# Side-chain swaps in a minibinder against a staphylococcal DUF1542 protein

The starting design was an 82-residue minibinder that rested its third and fourth helices against a largely helical surface of a DUF1542 domain-containing protein from Staphylococcus.

Target sequence: MVVKKDEAKTAIDKAAEAKKAEIDQTPNATDEENAAKAKVDEAVTTAKNAIDQATNNAGVDTAKSNGLDLINNIQPTVVKKDEAKKKRKSGNRPNTKNG

Starting design: PKEVIRIIRRAAREAQRKGDPNSVSEATINRVASMLRRMSLSDLKMVAKAAMYMAVRSRPVAAKVYQRFINLTIREIDRASN

In silico complex, binder last:
Amino acid sequence: MVVKKDEAKTAIDKAAEAKKAEIDQTPNATDEENAAKAKVDEAVTTAKNAIDQATNNAGVDTAKSNGLDLINNIQPTVVKKDEAKKKRKSGNRPNTKNG
Amino acid sequence: PKEVIRIIRRAAREAQRKGDPNSVSEATINRVASMLRRMSLSDLKMVAKAAMYMAVRSRPVAAKVYQRFINLTIREIDRASN
């Protein structure tokens, strides 16, 4: 066991607390807020399990970095804003293909 | 790396359908482990990232299967970086 596991788990917990605070400061309905916080908790569990599997620095660093990325990518509203809808409109208008 | 991610995703979906994360066959686990052993460190990190991302977005049984394969991938990352 390496000491880095505790430090990595602490970093994961700190990122989770910061994300939950960000969610709390975002104007959301209560259900959307709870869903976002549930995703934070799932990311924490996933990251900590991966950290526990590691036996060397490479595995710990990978699990920590991936865990931080997962948490940081959780949106405070849980819902991806209209990016799929905007892509759908753009994808229906090929501008360079002159058929 | 796309092939191993597809195998893992299929196993996770099947386990979720069955409601049993332990339903993943030994043959599938061994196949994935063998594929991981042949991968570069860069590809192993990609697999771990994809599997962790999928685990968080998955229902509970599928998420446990993804976690199992994350664990295998992390062990291989440790070995490859040794």
């Amino acid at each position: 066991m390496v000491v880095k596991k505790d430090e990595a788990k602490t970093a994961i917990d700190k990122a989770a607390e910061a994300k939950k605070a960000e969610i709390d400061q975002t104007p959301n309905a209560t259900d959307e807020e709870n869903a976002a916080k549930a995703k934070v908790d799932e990311a924490v569990t996933t990251a900590k399990n991966a950290i526990d599997q590691a036996t060397n620095n490479a595995g710990v660093d990978t699990a920590k970095s991936n865990g931080l990325d997962l948490i940081n990518n959780i949106q405070p509203t849980v819902v991806k804003k209209d990016e799929a809808k905007k892509k759908r409109k753009s994808g229906n208008r090929p501008n360079t293909k002159n058929g | 790396p796309k092939e191993v991610i597809r195998i893992i995703r299929r196993a996770a979906r099947e386990a979720q359908r069955k409601g049993d994360p332990n339903s993943v066959s030994e043959a599938t686990i061994n196949r994935v482990a063998s594929m991981l052993r042949r991968m570069s460190l860069s590809d192993l990190k990609m697999v771990a990232k994809a599997a962790m991302y999928m685990a968080v977005r998955s229902r509970p049984v599928a998420a446990k299967v993804y976690q199992r394969f994350i664990n295998l991938t992390i062990r291989e990352i440790d070995r490859a970086s040794n």

On binder helix 3, Lys49, Met52, Tyr53 and Val56 covered a patch that included target Ala43, Asn66 and Leu70. On helix 4, Ile74 lay against target Gln53, Ala54, Gly59 and Thr62, while binder Asp78 hydrogen-bonded to the target loop at Thr55 and Asn56.

All structures and binding outcomes described here were computed, not measured. Each variant carried swaps in the binder and was compared with the parent sequence, the best design up to that point.

## Lysine 49 to tyrosine and arginine 75 to leucine

Against the parent sequence, these two swaps were predicted to leave a far poorer binder. Lys49 had rested on target Asn66, and Arg75 had hydrogen-bonded to target Gln53, which a leucine side chain cannot do. The variant could not be placed reliably, leaving each swap's share unknown.

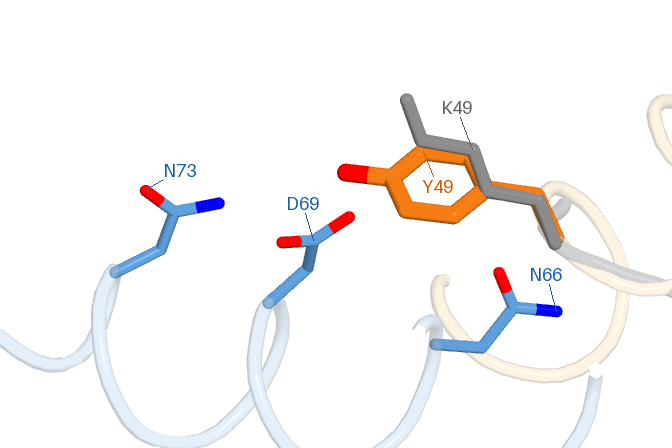
Lysine 49 to tyrosine, overlaid on the earlier pose, with the old side chain gray, the new one orange and target Asn66, Asp69 and Asn73 blue. Dashes in these pictures mark polar contacts in a single prediction; some don't hold up in repeat predictions, and the text doesn't count them.

## Lysine 45 to glutamine and isoleucine 74 to methionine

For predicted binding, this pair was very harmful. Lys45 had only grazed the target, whereas Ile74 had been well seated. Flexible methionine may have fitted that seat poorly, but no dependable complex emerged to show it.

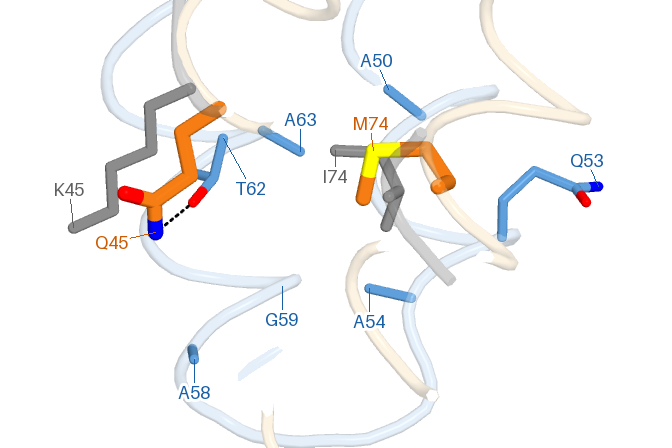
Isoleucine 74 to methionine and lysine 45 to glutamine, with target Gln53, Ala54 and Thr62.

## Lysine 49 to threonine and isoleucine 74 to methionine

Introducing these swaps gave much looser modelled binding, with no settled arrangement on the target. Threonine may have been too short to keep the contact with target Asn66. Methionine 74 again came under suspicion, although it was never tested alone.

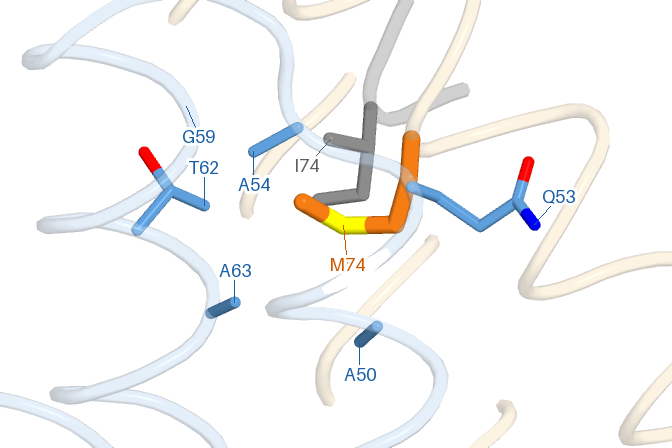
Isoleucine 74 to methionine, with target Gln53, Ala54, Gly59 and Thr62.

## Lysine 45 to glutamate and isoleucine 74 to valine

With both swaps in place, the binder was predicted to fall far short of the parent sequence. Valine removed a carbon from the side chain facing target Ala54 and Gly59, and glutamate reversed a peripheral charge. Without a trustworthy complex, either remained a possible cause.

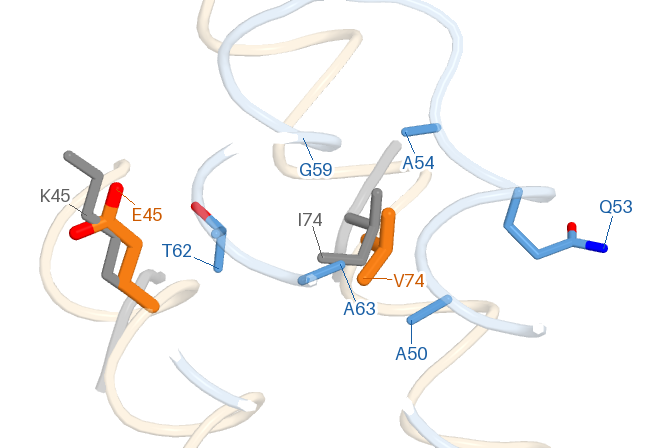
Isoleucine 74 to valine and lysine 45 to glutamate, with target Ala54, Gly59 and Thr62.

## Arginine 57 to glutamate and asparagine 71 to methionine

When these swaps were introduced, the predicted complex was tighter. Arg57 had lacked a steady partner, but Glu57 formed a salt bridge with target Lys39. Met71 lay against target Gln53, as asparagine had. Elsewhere, binder Gln67 traded its contact with target Asn49 for a hydrogen bond to target Glu42. The new charge pair was a plausible explanation, though not an isolated one, and both swaps were carried forward.

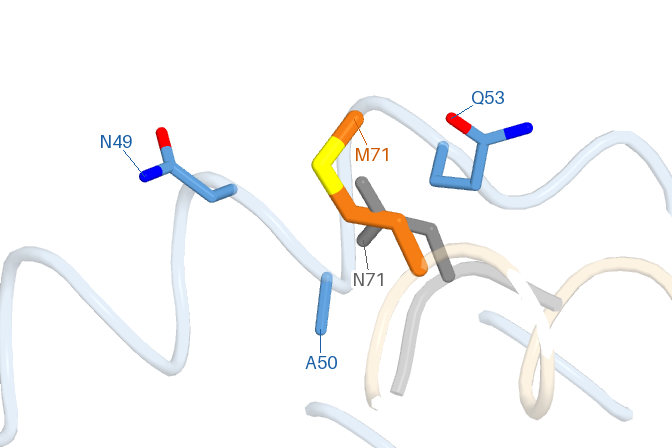
Asparagine 71 to methionine, with target Asn49, Ala50 and Gln53.

## Alanine 48 to leucine

Alanine 48 to leucine was predicted to make a poorer binder than the new parent sequence. Alanine had only brushed target Thr62 and Asn66. Leucine settled against that threonine, but binder Tyr53 lost contact with target Asp69, and binder Gln67 lost its bond to target Glu42. The added bulk may have shifted the binder, at a cost that new packing did not repay.

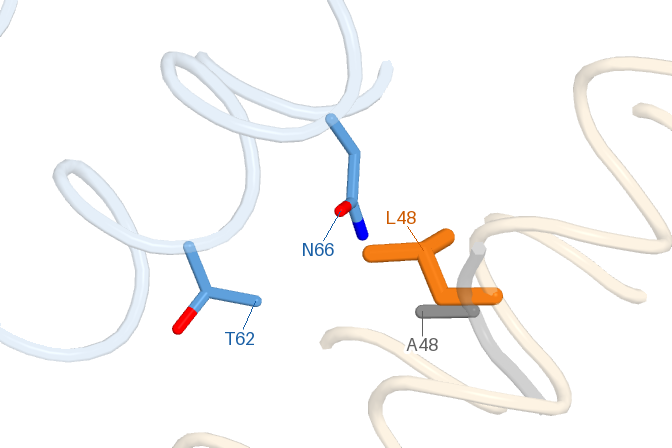
Alanine 48 to leucine, with target Thr62 and Asn66.

## Alanine 48 to aspartate

For computed binding, alanine 48 to aspartate was beneficial. Like leucine, aspartate reached target Thr62, but it also hydrogen-bonded to target Asn66, as did the backbone of binder Lys45. Partnering this amide apparently outweighed some lost packing by binder Met52 and Ile74. The variant became the parent sequence.

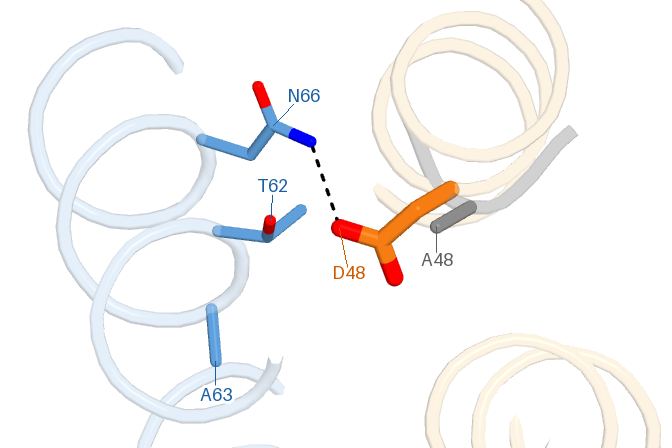
Alanine 48 to aspartate, with target Thr62, Ala63 and Asn66.

## Lysine 45 to tyrosine and isoleucine 74 to arginine

Making these swaps led to much looser predicted binding and no credible placement. Lys45 had leaned on target Thr62, and Ile74 on target Ala50, Gln53, Ala54 and Ala63. That alanine-rich patch probably offered little to a long, charged arginine, although the tyrosine may also have contributed.

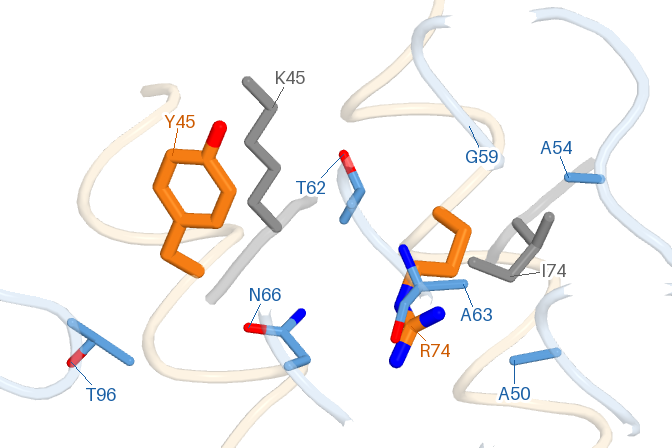
Isoleucine 74 to arginine and lysine 45 to tyrosine, with target Ala50, Ala54, Thr62 and Asn66.

## Aspartate 48 to leucine and arginine 75 to proline

Carrying this pair, the binder was expected to underperform the parent sequence badly. Leucine could not keep the hydrogen bond from Asp48 to target Asn66. Arg75 had by then made little contact, but proline may have distorted helix 4. The variant's own contacts could not be established.

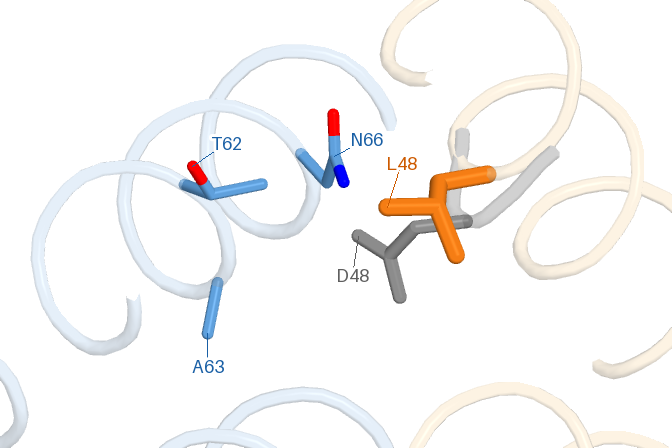
Aspartate 48 to leucine, with target Thr62, Ala63 and Asn66.

## Isoleucine 74 to alanine and serine 81 to threonine

With these swaps, the modelled complex was far weaker and its geometry uncertain. Ser81 had scarcely met target Asn56 and Ala58, so the likelier cause was the loss of the nonpolar bulk with which Ile74 had covered the target's alanines.

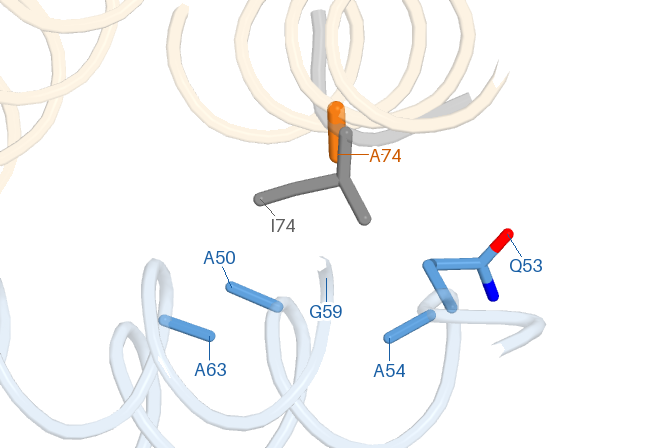
Isoleucine 74 to alanine, with target Ala50, Gln53, Ala54 and Ala63.

## Lysine 49 to histidine and aspartate 78 to glycine

Relative to the parent sequence, this combination was predicted to yield a poorer binder. His49 still lay against target Asn66, but a hydrogen bond replaced the salt bridge to target Asp69. Gly78 kept only a backbone bond to target Asn56, giving up aspartate's network with target Thr55, Asn56 and Gly59. Both losses could have mattered.

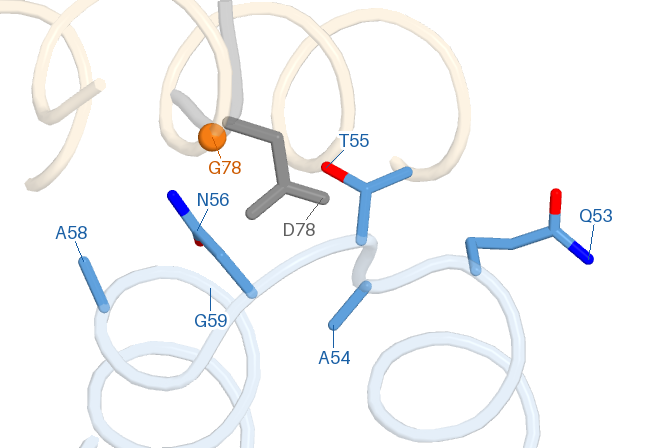
Aspartate 78 to glycine, with target Thr55, Asn56 and Gly59.

## Aspartate 48 to serine and tyrosine 53 to arginine

For modelled binding, these swaps were harmful. The shorter Ser48 hardly reached target Thr62 and Asn66, and binder Lys45 lost its hold on both. Arg53 stayed against target Leu70 but lacked tyrosine's hydrogen bonds to target Asp69 and Asn73. Its positive charge produced no salt bridge, suggesting that geometry mattered as well as charge.

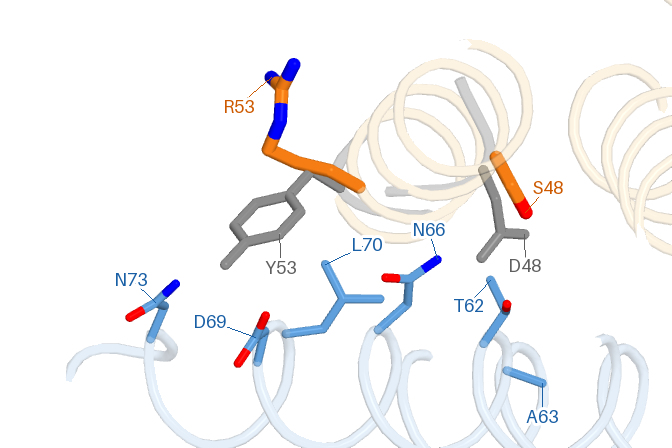
Tyrosine 53 to arginine and aspartate 48 to serine, with target Asn66, Asp69, Leu70 and Asn73.

## Glutamate 57 to lysine and asparagine 82 to threonine

Introducing this pair loosened predicted binding greatly. Lys57 lost the salt bridge with target Lys39 and found no steady replacement, while the binder's last residue merely skimmed target Asn56 before and after. The charge reversal was therefore the more probable cause.

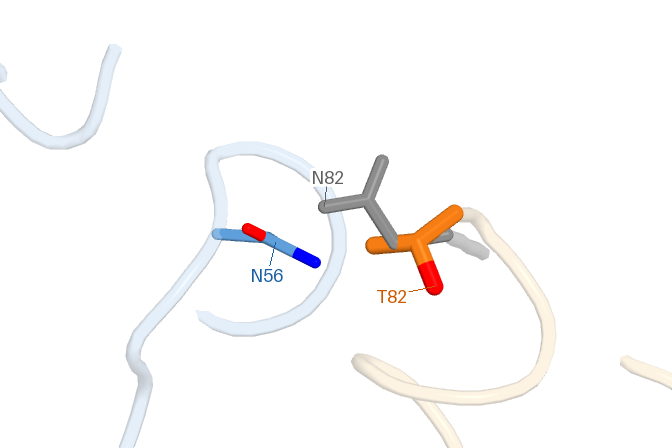
Asparagine 82 to threonine, with target Asn56.

## Glutamate 57 to aspartate and methionine 71 to asparagine

With these swaps in place, the binder was predicted to outperform the parent sequence. Asp57 preserved the salt bridge to target Lys39, and the restored Asn71 touched target Gln53 but not Asn49. Binder Gln67 gained packing against target Thr46 and Asn49 while losing its bond to target Glu42, and binder Met52 reached target Ala63. These contacts did not reveal which swap helped, and both were kept.

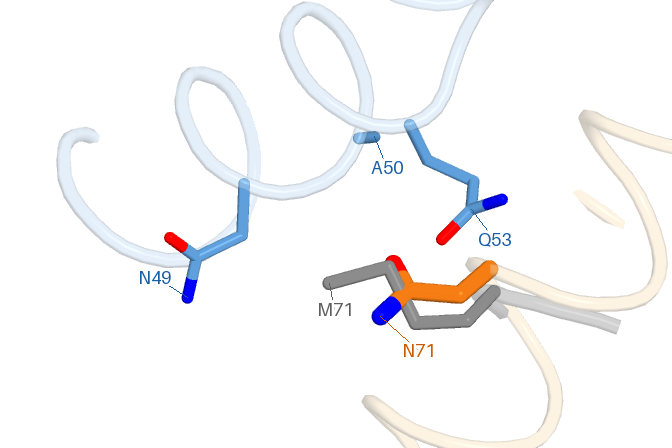
Methionine 71 to asparagine, with target Asn49, Ala50 and Gln53.

## Isoleucine 70 to phenylalanine

When isoleucine 70 was changed to phenylalanine, the computed complex was far weaker and had no reliable orientation. Ile70 had made only glancing contact with target Thr46 and Ala50. The rigid ring may have crowded that surface or disturbed the binder's own packing.

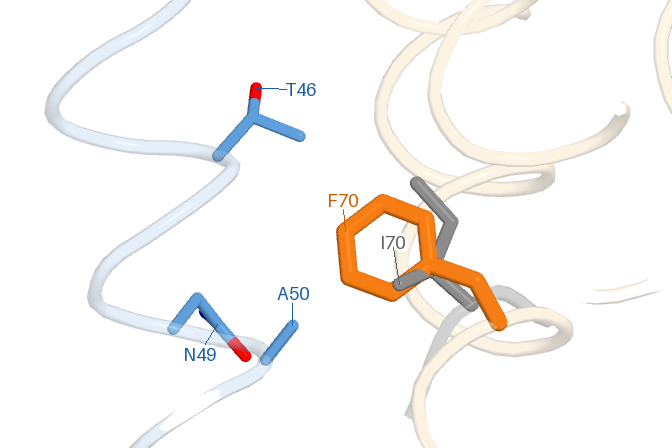
Isoleucine 70 to phenylalanine, with target Thr46, Asn49 and Ala50.

## Lysine 45 to aspartate and methionine 52 to valine

Against the parent sequence, these swaps were predicted to leave a much poorer binder. Lys45 had contacted target Thr62 and Asn66, and Met52 had lain across target Ala63 and Asn66. Both replacements were shorter and less suited to a helix, which may explain why no convincing complex was obtained.

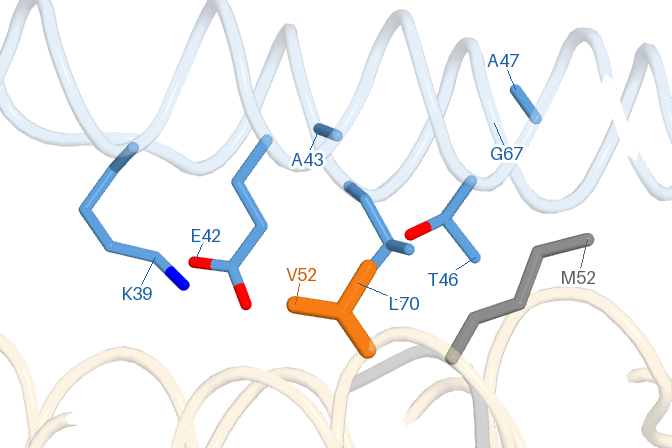
Methionine 52 to valine, with target Thr46, Ala47 and Leu70.

## The resulting design and what the target favored

The best design combined alanine 48 to aspartate with arginine 57 to aspartate, position 71 having returned to asparagine. It was predicted to bind far better than the starting design, through a confidently modelled interface.

Final design: PKEVIRIIRRAAREAQRKGDPNSVSEATINRVASMLRRMSLSDLKMVDKAAMYMAVDSRPVAAKVYQRFINLTIREIDRASN

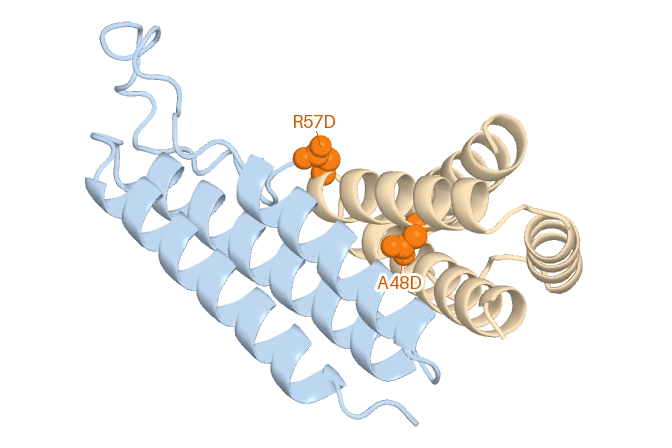
The final complex, with the target pale blue, the binder pale orange and the side chains that differ from the start as orange spheres.

On binder helix 3, the predictions favored well-matched polar groups: aspartate at 48 for target Asn66, an acidic side chain at 57 for target Lys39, lysine at 49 for target Asp69, and tyrosine at 53 for target Asp69 and Asn73. Binder Lys45, Met52 and Val56 supplied the surrounding packing. On helix 4, they favored isoleucine at 74 over the target's alanine-rich patch and aspartate at 78 against its loop backbone.

The predictions disfavored leucine at 48 and phenylalanine at 70, so a light contact did not imply room for a larger hydrophobic group. Less directly, because the swaps came in pairs, they also argued against a positive charge at 57, proline within helix 4, removing the hydrogen-bonding side chains at 53 or 78, and replacing Ile74.